# Mutating a minibinder against a hemerythrin domain-containing protein

The target was a hemerythrin domain-containing protein from Ferrovibrio sp.

Target sequence: MPHVTEKLHQDHEKVEKMFKKLLQTKDDDASTRQKLCQQIATELRAHMEFEEKVFYPALRQAGDGAGEKVRHSVHEHNEAKQLLDQLISCDPKSEEFLDIAGQLQEAVEHHVREEEDSIFDLAQEKLEDGDAEQMAMRHDTMAREYKQQHAAR

Starting binder: NEEQRAMREEYRAELIAEIAITYAKLVAVINSGSLSEDEADEIEDLEDELEELLEDFAYVEAALQ

All structures and changes in binding described here are computational predictions, not experimental observations.

## Mutant 1

E18W/D56E/V60A was predicted to diminish binding sharply, and the starting binder remained the working design. Binder E18, on helix 1, had formed a salt bridge with target R144, which tryptophan cannot do. On helix 2, D56 had paired with target K7, and V60 had grazed target M1. The mutant could not be placed reliably on the target, so its new contacts were unknown.

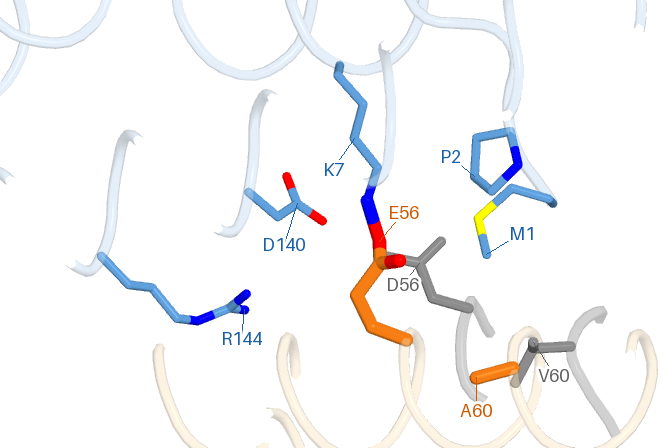
D56E and V60A near target M1, K7 and D140, with old side chains in gray, new ones in orange and target residues in blue. Throughout, dashed lines are the polar contacts of just the one model drawn; the text counts only contacts that most of the models share.

## Mutant 2

With Y11V/E14W/Y59I, the modelled interaction got much weaker, and no trustworthy arrangement emerged. Binder Y11, on helix 1, had rested against target M1, M137 and D140, hydrogen-bonding to the last. Nearby E14 had bonded to target T141 and R144, while Y59, on helix 2, had hydrogen-bonded to the backbone of target M1. The mutations removed both tyrosine hydroxyls and a negative charge, any of which could have mattered.

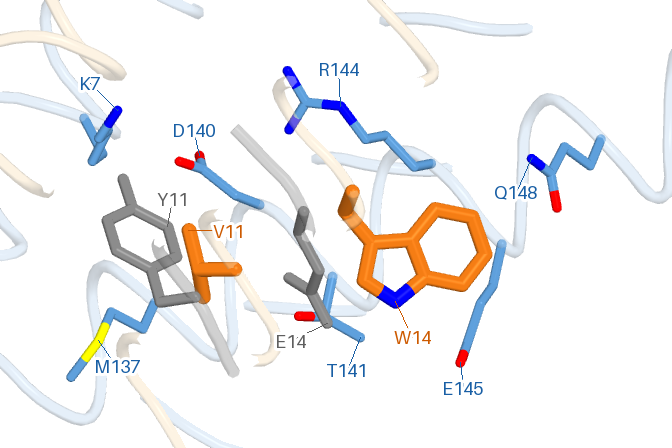
Y11V and E14W beside target M137, D140, T141 and R144.

## Mutant 3

D41R/D56N/Y59W was expected to reduce affinity. On helix 2, R41 lay against target K21 as the aspartate had, but brought a positive charge to a lysine. N56 exchanged the salt bridge with target K7 for a hydrogen bond. W59 spread across target M1, P2, E133 and M137 but lost the backbone hydrogen bond. Broader contact apparently did not offset the poorer polar pairing.

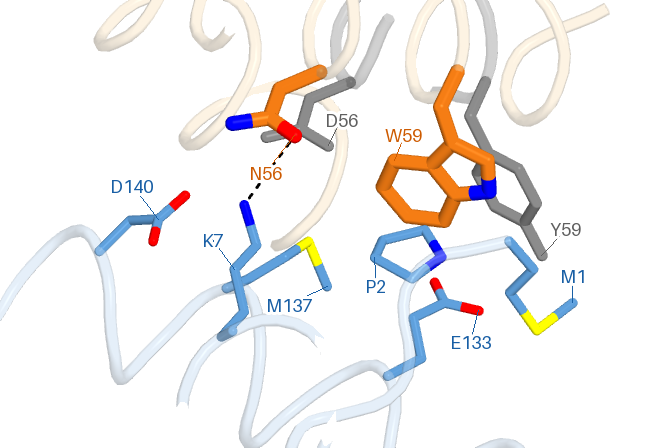
Y59W and D56N with target M1, P2, K7, E133 and M137.

## Mutant 4

E18K/E44Q/Y59W also weakened the modelled interaction. K18 no longer engaged target R144, plausibly through charge repulsion, and binder E14 fitted less closely against that arginine. Neutral Q44, on helix 2, gave up the salt bridge with target K17. W59 again reached more of the target without rescuing the design.

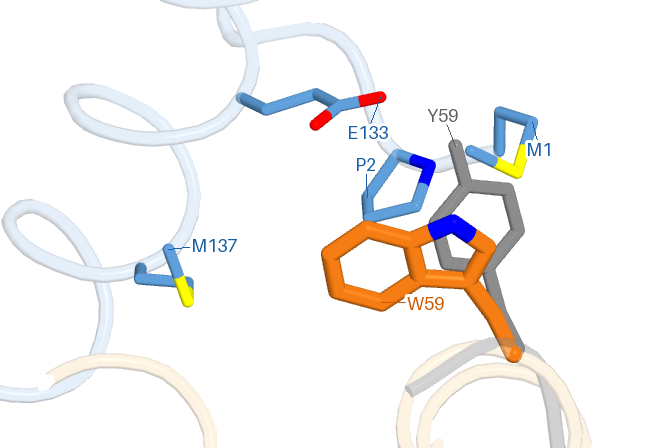
Y59W among target M1, P2, E133 and M137.

## Mutant 5

D48N/E52R/D56E, all on helix 2, was predicted to diminish binding greatly. N48 lost the salt bridge with target K17, and the unchanged E44 lost its own. R52 only brushed target Q10, where the glutamate had sat snugly. E56 kept the pairing with target K7 and reached P2, but stayed near the like-charged D140. The loosened hold on K17 was a plausible cause, though no mutation was tested alone.

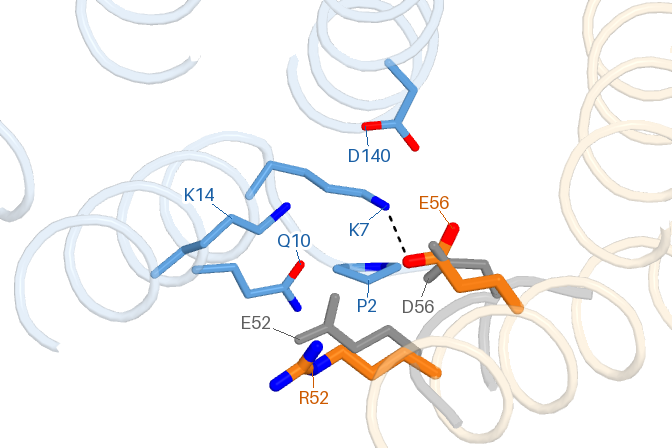
D56E and E52R facing target P2, K7, Q10 and D140.

## Mutant 6

For R8Q/Y11W/Y59F, expected affinity fell steeply, and the binder's placement was uncertain. R8, on helix 1, had formed a salt bridge with target E133 and leaned on M137; glutamine lacks the charge for that bridge. Positions 11 and 59 stayed aromatic but lost their hydroxyls, hinting that rings alone might not suffice.

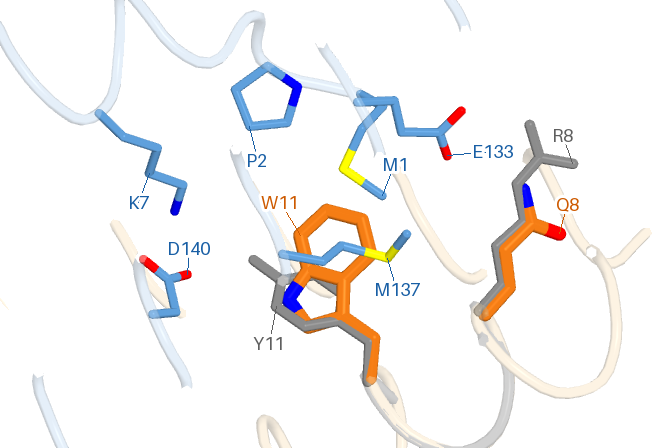
Y11W and R8Q, laid onto the earlier design's pose, with target M1, E133, M137 and D140.

## Mutant 7

M7I/Y11S/Y59M made the modelled interaction far weaker, leaving no dependable structure. Binder M7, on helix 1, had lain against target Q134 and M137. Serine preserved a hydroxyl at position 11, but was probably too short to both cover target M137 and reach D140. Methionine at 59 could not reproduce the tyrosine's hydrogen bond.

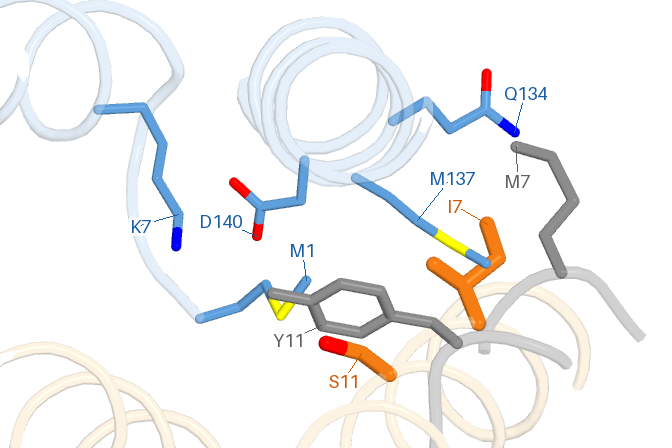
Y11S and M7I near target M1, Q134, M137 and D140.

## Mutant 8

A large drop in affinity was predicted for Y11H/D48S/Y59N, whose position on the target was unresolved. Histidine offers a ring and hydrogen bonding, but less reach than tyrosine. S48 removed a charge facing target K17, and N59 removed the ring that had covered target M1.

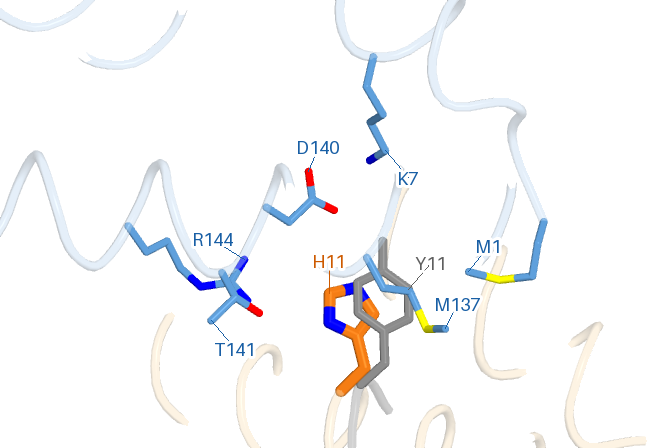
Y11H surrounded by target M1, M137, D140 and T141.

## Mutant 9

E18W/D41T/E44S was expected to reduce affinity. W18 settled against target D140, T141 and R144, but its position no longer supplied a salt bridge. Binder E14 also lost its bridge to R144 and nestled against T141. T41 still touched target K21, while S44 let go of K17. The result suggested that bulk was a poor substitute for charge pairing here.

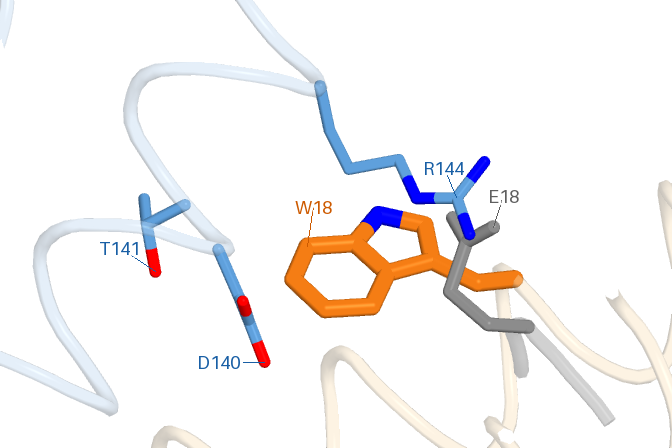
E18W against target D140, T141 and R144.

## Mutant 10

The modelled interaction got weaker with Q4S/E14A/D45T. A14 lost the hydrogen bond to target T141 and the salt bridge with R144. T45, on helix 2, merely skimmed target K21, whereas the aspartate had bridged both K17 and K21. Q4, early in helix 1, had made only glancing contact and S4 made none that lasted, so the missing acids were the likelier explanation.

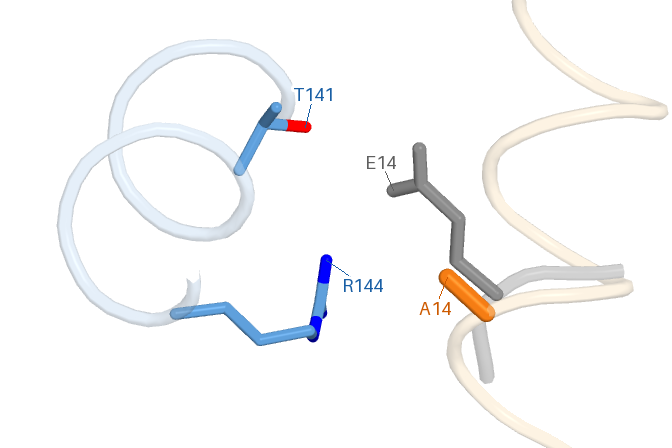
E14A opposite target T141 and R144.

## Mutant 11

R8Q/D45E/D48S was predicted to diminish binding severely. Q8 stayed against target M137 but lost the salt bridge with E133. The longer E45 paired only with target K21, S48 disengaged, and E44 lost its bridge too. As in mutant 5, a large predicted loss accompanied the breakup of the acidic cluster around target K17.

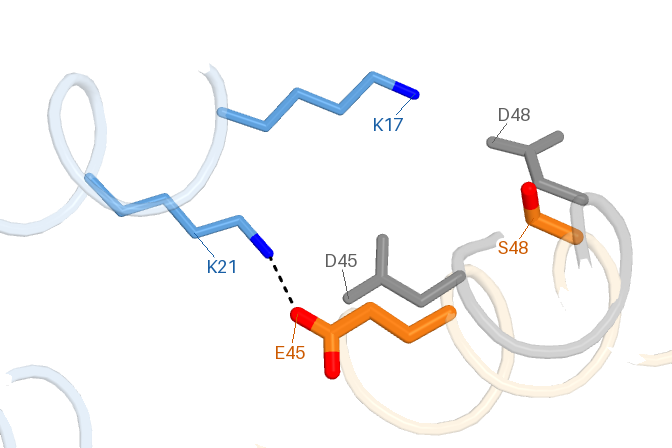
D45E and D48S beside target K17 and K21.

## Mutant 12

M7H/Y11I/D41W was expected to reduce affinity substantially and gave no credible complex. Isoleucine could not replace the hydrogen bond from binder Y11 to target D140. H7 put a polar ring where methionine had met target M137, and W41 added bulk at the position facing K21. Their separate effects could not be judged.

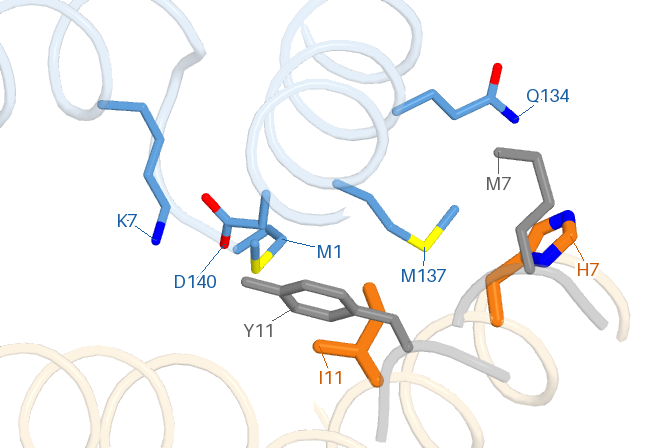
Y11I and M7H near target Q134, M137 and D140.

## Mutant 13

Y11W/E44Q/V60I left the modelled interaction much weaker and the binding geometry in doubt. Tryptophan may have been the wrong shape for the space between target M1, M137 and D140. Q44 also removed a charge facing target K17, while I60 enlarged a side chain that had scarcely met target M1.

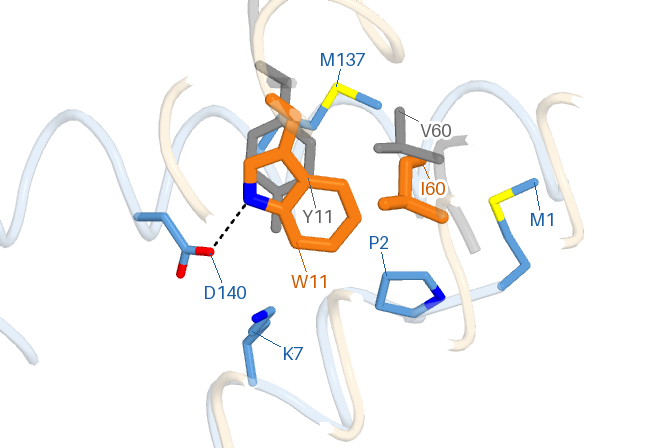
Y11W and V60I with target M1, P2, M137 and D140.

## Mutant 14

Predicted binding fell heavily with Y11G/E14Y/E44Y, again without a reliable placement. Glycine removed the side chain at 11 and tends to destabilize helices. The new tyrosines replaced acids that had paired with target R144 and K17. The starting binder was still the working design.

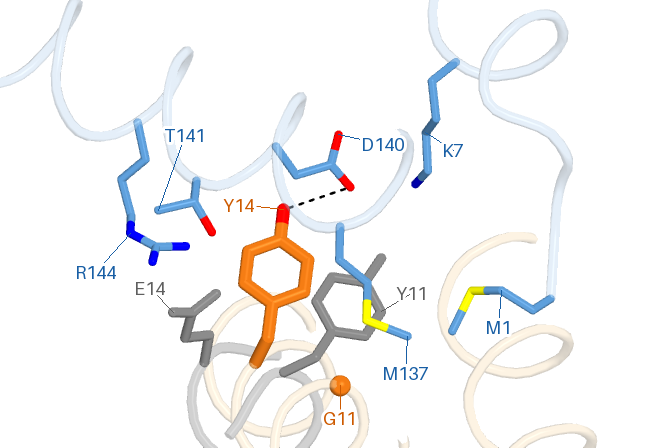
E14Y and Y11G facing target M137, D140, T141 and R144.

## Mutant 15

D41S/E42D/E52R was predicted to boost binding and became the working design. On helix 2, S41 hydrogen-bonded to target K21, which the aspartate had simply touched. D42 formed a salt bridge with target K35, where the glutamate had found no lasting partner, and binder D38 gained a hydrogen bond to target T32. R52 kept the contact with target Q10 but approached the like-charged K14. The added polar bonds may have explained the gain; R52, also present in mutant 5, could not be credited on its own.

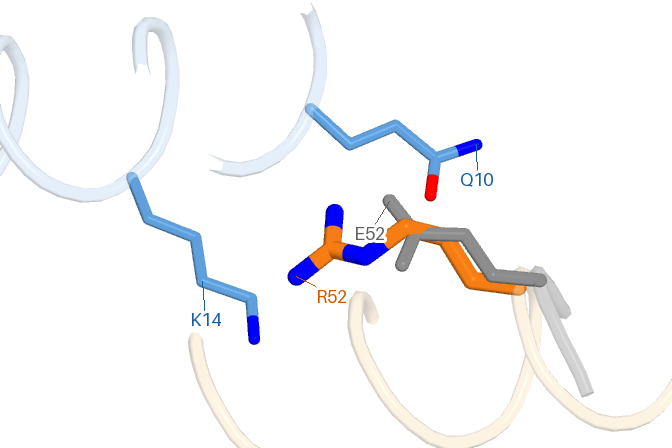
E52R next to target Q10 and K14.

## Mutant 16

E9I/V27E/D42E left expected affinity essentially unchanged and was not carried forward. Positions 9 and 27, on helix 1, stayed clear of the target before and after. Restoring glutamate at 42 removed the salt bridge with target K35, suggesting that this bridge contributed little or that the other mutations compensated.

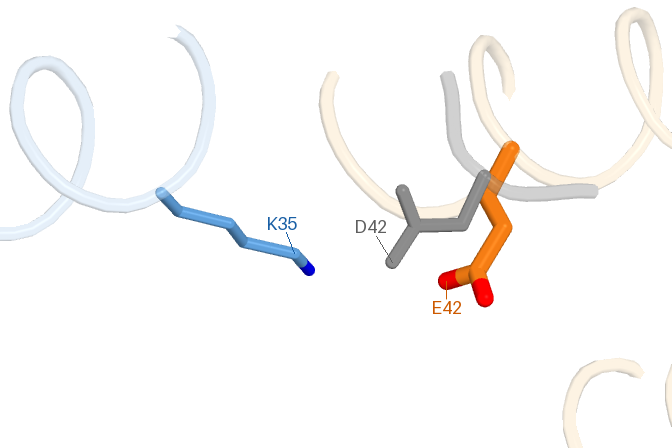
D42E near target K35.

## Mutant 17

Q4L/M7A/L15T, all on helix 1, was expected to enhance affinity and was kept. L4 rested against target Q134, whereas the glutamine had only grazed E133. A7 gave up the methionine's contact with Q134 and just brushed target M137. Neither residue at 15 engaged the target. Leucine may have taken over part of the methionine's role, but the contacts did not fully explain the gain.

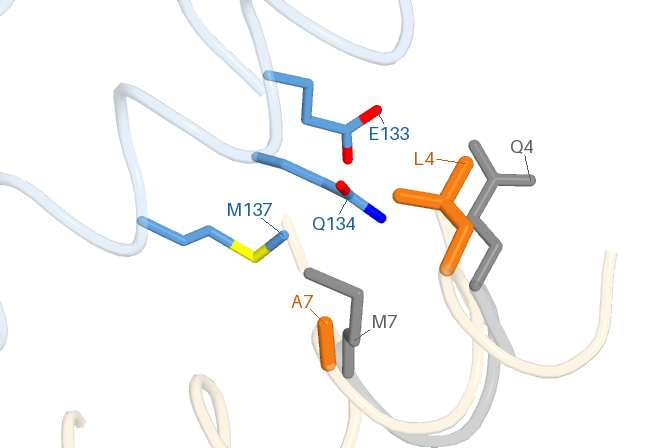
Q4L and M7A beside target E133, Q134 and M137.

## What the predictions favor

Mutant 17 was the best design overall, differing from the start by Q4L/M7A/L15T/D41S/E42D/E52R.

Final binder: NEELRAAREEYRAETIAEIAITYAKLVAVINSGSLSEDEASDIEDLEDELERLLEDFAYVEAALQ

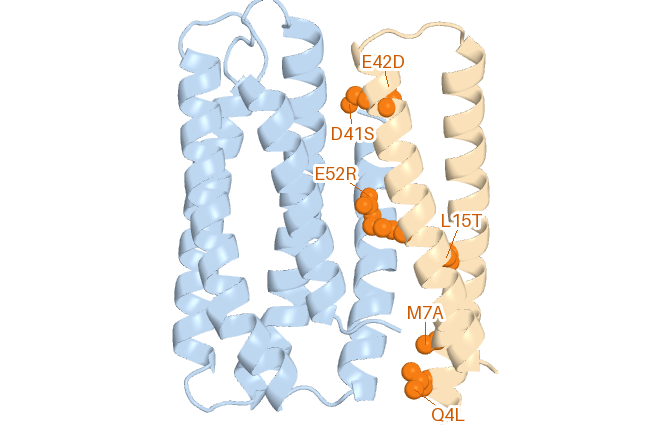
The final complex, with the target in pale blue, the binder in pale orange and side chains that differ from the start as orange spheres.

The predictions favored acidic side chains facing the target's basic residues: binder E14 and E18 at R144, E44, D45 and D48 around K17, with D45 also reaching K21, and D56 at K7. Binder R8 supplied the opposite pairing with target E133.

They also favored tyrosine at binder positions 11 and 59. In the final design, Y11 covered target M1 and M137 and hydrogen-bonded to K7 and D140, while Y59 lay against M1 and P2. Every mutant replacing Y11 lost a reliable placement, although each carried other mutations.

The room for improvement lay toward the edges, with a small polar residue at 41, aspartate at 42, and leucine at 4 alongside alanine at 7, all supported only in combination. The changes to avoid were replacing either tyrosine, thinning the acidic cluster at target K17, and trading the salt bridges at target R144 for bulk or positive charge.